Biochemist: The target is a DUF721 domain-containing protein, with this sequence: MNAHTSRQHLPLSLQEAAQASPVLAHLSELSRESQARLLAIRPILPAVLHPAVLAGPIEGRNWCLIVKNNAAAAKIRQLLPAFETRLRSQGLPVDSIRIKVQSPAN

The starting minibinder is: SPPISLEELIREIRKFLRAFKKLEKKVKRLEKSNNPSEDDLVEAFMELLQFERKASRIDKMREAYLEQLRRRRKSQ

Structural biologist: Every structure and binding effect here is a computational prediction, not an experimental measurement.

Biochemist: The first design is E38R+D59E, both in helix 2. Binder Glu38 forms a salt bridge with target Arg98, while binder Asp59 has no stable contact. Does this variant retain less predicted affinity than the start?

Structural biologist: Yes, it is predicted to retain less, and it cannot be placed reliably. Arginine probably turns attraction to target Arg98 into repulsion, though D59E may contribute. The start remains the current lead.

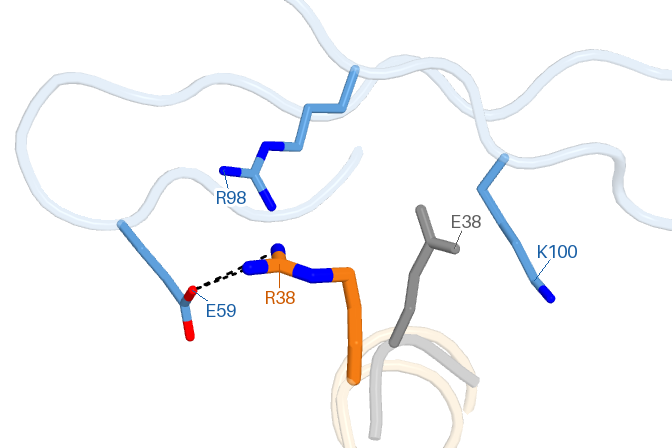
E38R near target Glu59, Arg98 and Lys100, with the old side chain gray, the new one orange and target residues blue. The close-ups each come from a single predicted structure, whose polar contacts are dashed; the text goes by what most predictions agree on, which may be fewer bonds.

Biochemist: Next is I13R+F20K+L49R. In binder helix 1, Ile13 has no lasting contact and Phe20 grazes target Ala17. In helix 2, Leu49 skims target Ser31, Gln35, Leu54 and Ala55. Which way does binding move?

Structural biologist: Upward: predicted binding improves greatly, making this the current lead. Binder Arg13 rests against target Leu10 and Leu14, Lys20 brushes target Ala17, Ala18 and Ser21, and Arg49 hydrogen-bonds to the target's Ala55 backbone. Binder Glu24 also engages target Ser21, Val23 and Leu24, although Glu31 leaves target Val23. Broader contact along helix 1 may explain the gain, but no substitution can be credited alone.

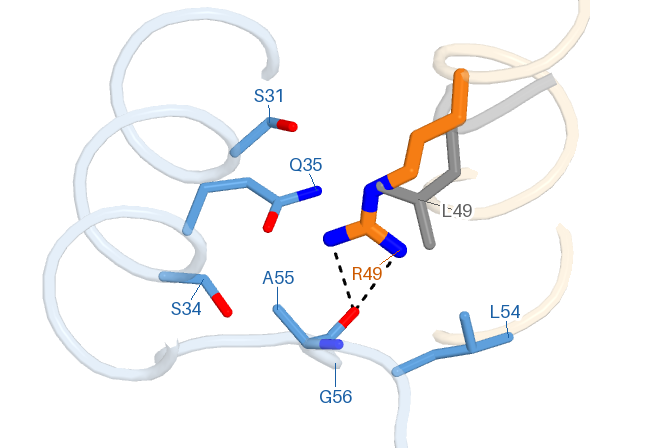
L49R beside target Ser31, Gln35, Leu54 and Ala55.

Biochemist: L23P+R49L replaces binder Leu23, which lies against target Leu24, and Arg49, bonded to target Ala55. Is it an upgrade or a downgrade?

Structural biologist: A large predicted downgrade, with no dependable binding arrangement. Proline lacks the backbone amide hydrogen a helix needs, so it plausibly disrupts helix 1. The effect of R49L cannot be separated out.

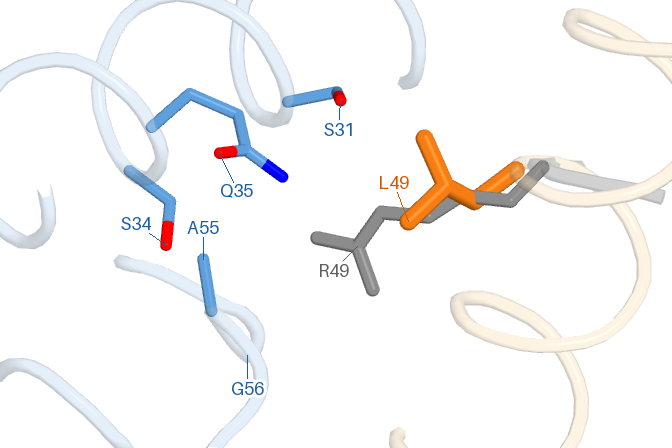
R49L near target Ser31, Gln35 and Ala55.

Biochemist: In R13F+F16V+R49M, the original Arg13 touches target Leu10 and Leu14, Phe16 touches target Leu14, and Arg49 bonds to target Ala55. Does binding improve on the current lead?

Structural biologist: No, predicted binding declines sharply, and the binder's position is uncertain. Valine is smaller than phenylalanine and less suited to helices, so it may cover target Leu14 poorly, but any of the three could matter.

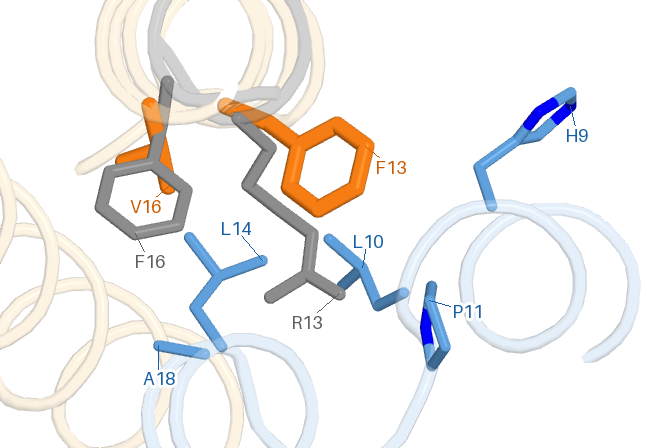
R13F+F16V laid onto the earlier design's pose, near target Leu10, Pro11 and Leu14.

Biochemist: Now E24Q+R73Y. Binder Glu24 hydrogen-bonds to target Ser21 and touches target Val23 and Leu24, while Arg73, late in helix 2, grazes target Ala3. Is less affinity predicted?

Structural biologist: Yes, less is predicted. Neither new residue keeps a contact, and the binder shifts: its Glu31 takes over target Ser21, while its Arg13 and Phe16 leave target Leu14. Glutamate may accept the serine's hydrogen bond better than glutamine, keeping helix 1 in register.

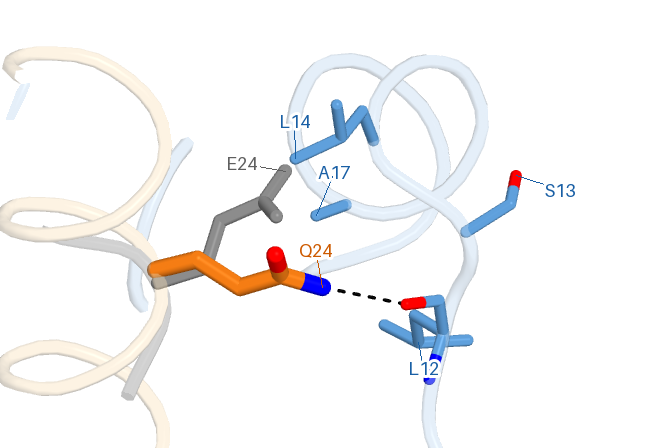
E24Q with the old binder laid onto the new pose, near target Leu12, Ser13, Leu14 and Ala17.

Biochemist: K20L+E24T changes that same glutamate and binder Lys20, which lightly touches target Ala17, Ala18 and Ser21. In which direction does binding go?

Structural biologist: Downward: predicted binding deteriorates greatly, and no trustworthy pose emerges. Threonine may be too short to reach target Ser21, though the leucine could share the blame.

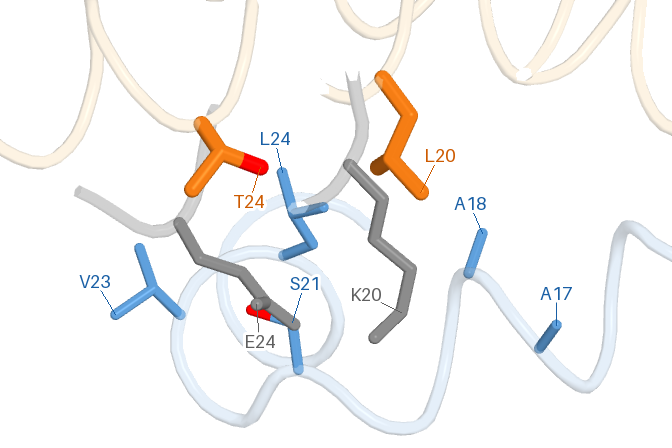
K20L+E24T near target Ala17, Ser21, Val23 and Leu24.

Biochemist: Consider L6F+L23S+A55L. In binder helix 1, Leu6 meets target Leu10 and Leu23 meets target Leu24. In helix 2, Ala55 sits against target Leu14 and Gln15. Upgrade or downgrade?

Structural biologist: A severe downgrade in the predictions, with no clear placement to interpret. Serine removes hydrophobic surface, and the two larger residues may crowd their neighbors.

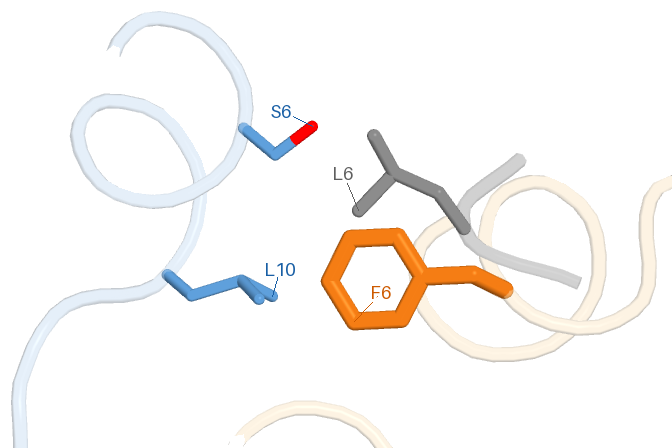
L6F laid onto the earlier design's pose, beside target Ser6 and Leu10.

Biochemist: L41K+D59Y alters helix 2. Binder Leu41 touches target Pro57 and Glu59. In the current lead, binder Asp59 hydrogen-bonds to target Ser13 and the backbone of target Leu14 and Gln15. Is binding improved?

Structural biologist: No, it is predicted to decline. Binder Lys41 forms a salt bridge with target Glu59 but leaves target Pro57, and Tyr59 finds no stable partner. Aspartate's short carboxylate suits exposed backbone amides at the start of a target helix, a role tyrosine probably cannot fill.

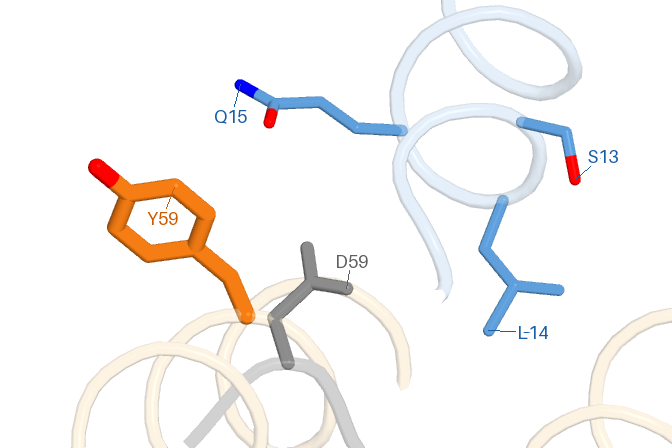
D59Y beside target Ser13, Leu14 and Gln15.

Biochemist: With L6D+F16E, the outgoing binder residues touch target Leu10 and Leu14, respectively. Does this design retain less modelled affinity?

Structural biologist: Yes, far less is expected, and the binder has no convincing position. Putting carboxylates against leucines likely costs hydration without offering a polar partner.

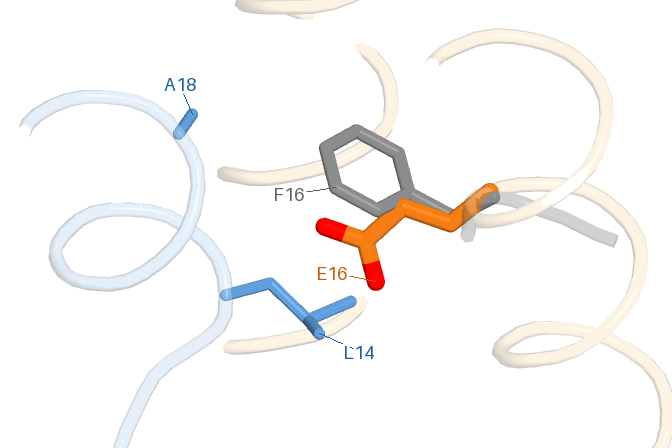
F16E laid onto the earlier design's pose, near target Leu14 and Ala18.

Biochemist: Next, L17T+A55S+R73W. Binder Leu17 in helix 1 skims target Leu14, Ala55 sits against target Leu14 and Gln15, and Arg73 grazes target Ala3. Which way does binding change?

Structural biologist: Steeply downward, as computed. Binder Ser55 gains hydrogen bonds to the backbone of target Leu12 and Leu14, but binder Arg13 and Phe16 lose that Leu14, which instead meets binder Phe51 and Glu52. Neither Thr17 nor Trp73 holds onto the target. The rearranged packing may cost more than the new bonds provide.

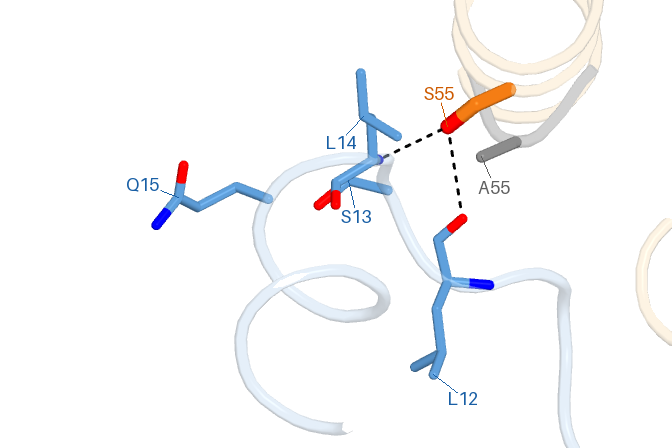
A55S beside target Leu12, Ser13, Leu14 and Gln15.

Biochemist: R13Q+R73T replaces the binder arginine lying on target Leu10 and Leu14, and the one grazing target Ala3. Is that an upgrade or a downgrade?

Structural biologist: Neither; it is a predicted sideways move, so the current lead stays. Binder Gln13 touches target Pro11 and Leu14, Thr73 has no regular partner, and binder Glu52 gains a hydrogen bond to target Ser28. Position 13 may rely more on its side-chain carbons than on charge.

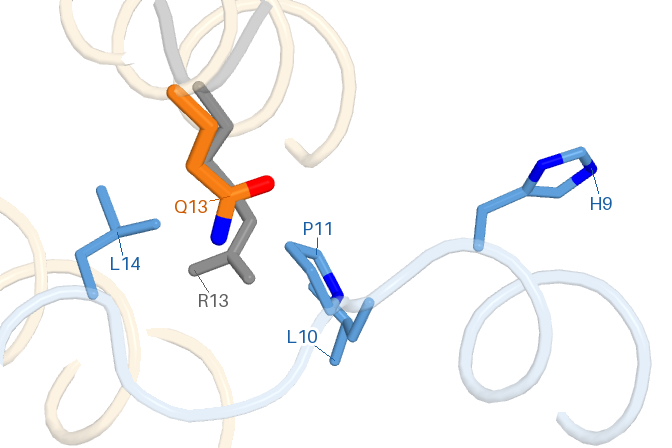
R13Q near target His9, Leu10, Pro11 and Leu14.

Biochemist: In E24M+L48V, binder Glu24 starts out bonded to target Ser21, and Leu48 in helix 2 lies against target Leu27 and Ser28. Does binding improve?

Structural biologist: No, predicted binding falls substantially. Binder Met24 only brushes target Ala17 and Leu24, and Val48 keeps just target Leu27. The binder shifts, pulling its Arg13 and Phe16 off target Leu14. The resemblance to the E24Q design suggests again that Glu24 sets the register.

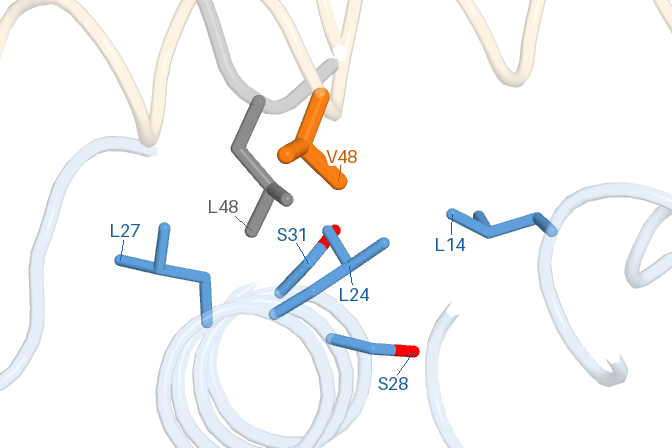
L48V near target Leu24, Leu27, Ser28 and Ser31.

Biochemist: Now L23H+F45I. Binder Leu23 touches target Leu24, and Phe45 in helix 2 nestles among target Leu27, Leu30, Ser31, Gly56 and Pro57. Is the expected affinity lower?

Structural biologist: Yes, it is predicted to be lower. Binder His23 still meets target Leu24, but Ile45 reaches only target Leu27 and Pro57. Isoleucine probably underfills the space the ring occupies, although histidine's polarity may also cost something.

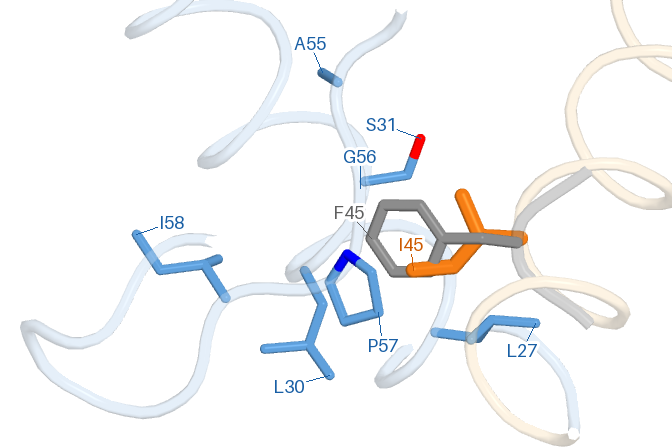
F45I among target Leu27, Leu30, Ser31, Gly56 and Pro57.

Biochemist: E38L+R49L changes binder Glu38, paired with target Arg98, and Arg49, bonded to the target's Ala55 backbone. In which direction does binding move?

Structural biologist: Upward: predicted binding improves, and this becomes the current lead. Binder Leu38 lies against target Cys64 and Arg98, while Leu49 merely grazes target Ser31. Binder Val27 gains target Leu27, and Glu52 bonds to target Ser28. Nonpolar packing at position 38 may be worth more than an exposed salt bridge. The result also points to proline as the likelier problem in L23P+R49L.

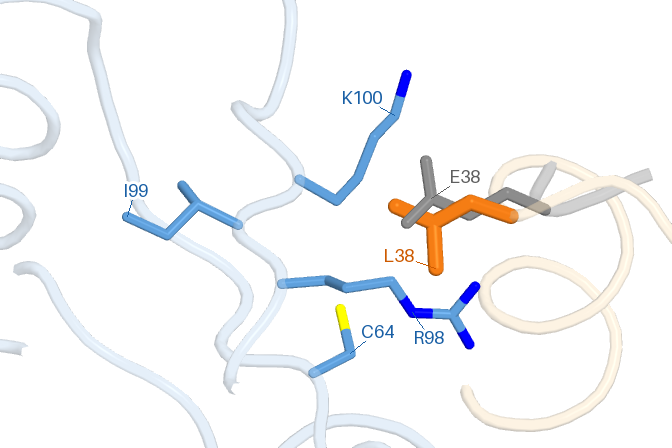
E38L near target Cys64, Arg98 and Lys100.

Biochemist: For I10L+L41R, binder Ile10 in helix 1 has no persistent contact, and Leu41 touches target Pro57 and Glu59. Upgrade or downgrade?

Structural biologist: A predicted downgrade. Binder Leu10 adds no contact, while Arg41 keeps both partners and forms a salt bridge with target Glu59. The recently gained contacts with target Leu27 and Ser28 disappear. Both designs with a positive residue at 41 fare worse, suggesting that this bridge does not repay replacing leucine, though neither isolates it.

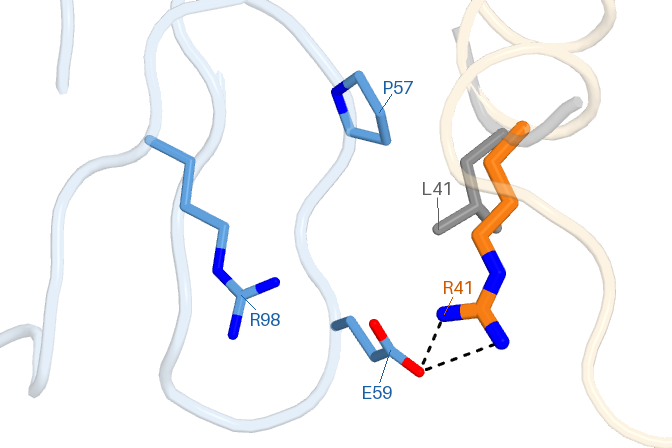
L41R beside target Pro57, Glu59 and Arg98.

Biochemist: Then V27A+L49R. Binder Val27 in helix 1 touches target Val23 and Leu27, and Leu49 grazes target Ser31. Is binding better than in the current lead?

Structural biologist: Yes, predicted binding improves, and both substitutions carry forward. Binder Ala27 keeps target Val23, while Arg49 only skims target Leu54 and Ala55, without its earlier hydrogen bond. Binder Glu31 gains target Val23, and Leu48 gains target Ser28. Alanine may let the helices settle closer, but the contacts do not clearly explain the gain.

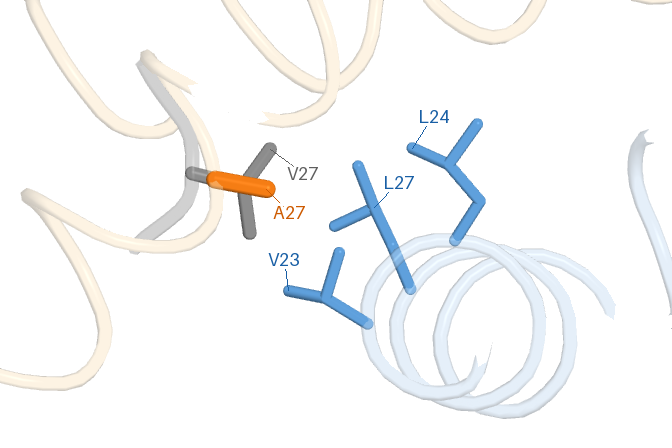
V27A near target Val23, Leu24 and Leu27.

Biochemist: L38R+F45Q replaces binder Leu38, on target Cys64 and Arg98, and Phe45, in the pocket between target Leu27 and Pro57. Does it retain less predicted affinity?

Structural biologist: Yes, far less is predicted. Binder Arg38 just brushes target Glu59, Gln45 keeps only target Pro57, and binder Val42 loses target Lys100. An underfilled pocket and positive charge near target Arg98 probably both hurt.

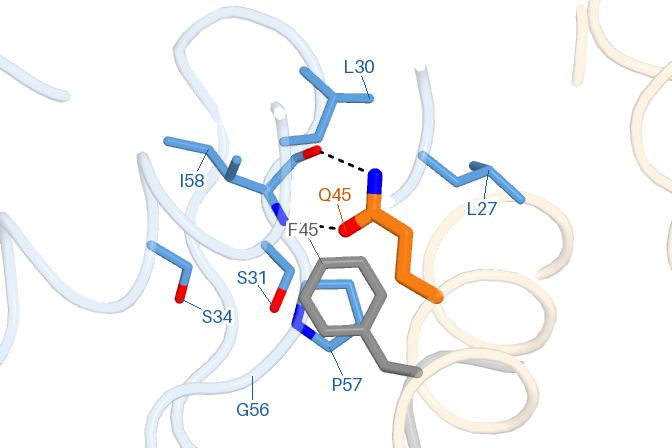
F45Q among target Leu27, Leu30, Ser31, Gly56 and Pro57.

Biochemist: In K28R+M46L+E63D, binder Lys28 in helix 1 touches target Val23. In helix 2, Met46 touches target Leu54 and Ile66, and Glu63 has no steady partner. Which way does binding go?

Structural biologist: There is no clear predicted change, so the current lead stays. Binder Arg28 keeps target Val23, Leu46 keeps only target Ile66, and Asp63 remains unengaged. Contacts around target His9 and Leu10 are lost, though binder Leu66 picks up the latter. These conservative substitutions seem tolerated together.

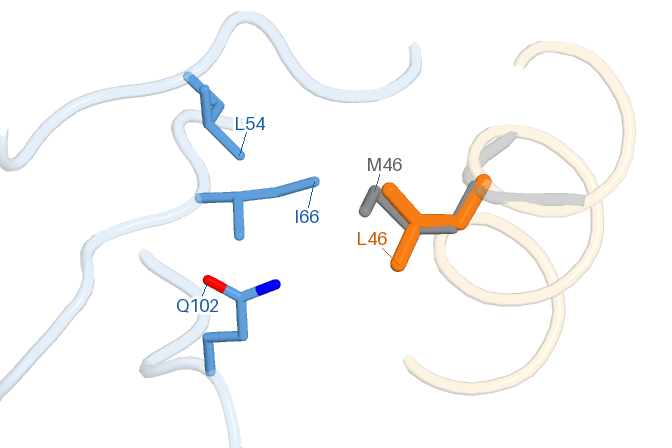
M46L near target Leu54, Ile66 and Gln102.

Biochemist: Which design is best overall?

Structural biologist: The one carrying I13R+F20K+V27A+E38L+L49R. It is predicted to bind far better than the start, with a confidently modelled interface. Its sequence is: SPPISLEELIRERRKFLRAKKKLEKKAKRLEKSNNPSLDDLVEAFMELRQFERKASRIDKMREAYLEQLRRRRKSQ

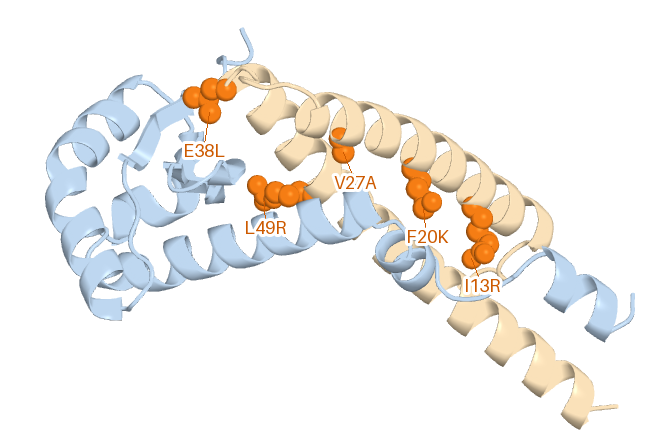
The final complex, with the target pale blue, the binder pale orange and side chains that differ from the start as orange spheres.

Biochemist: So what does this target want from a binder?

Structural biologist: The predictions favor a broad, largely nonpolar face across both helices, although grouped substitutions make each preference an inference. On the binder, that means aromatic Phe45 between target Leu27 and Pro57, Leu38 against target Cys64 and Arg98, and Leu41 on target Pro57. Binder Phe16 and small Ala55 cover target Leu14, while binder Leu23 and Leu48 meet target Leu24 and Leu27.

Two binder carboxylates appear to hold the alignment: Glu24 at target Ser21, and Asp59 at target Ser13 and the adjoining backbone. Binder position 13 accepts arginine or glutamine, alanine suits 27, and the preference at 49 is unresolved.

The predictions disfavor proline within helix 1, positive charge at binder positions 38 and 41, carboxylates against target Leu10 and Leu14, and smaller or polar replacements for binder Phe45. An added hydrogen bond or salt bridge is no assurance of better predicted binding when the surrounding packing suffers.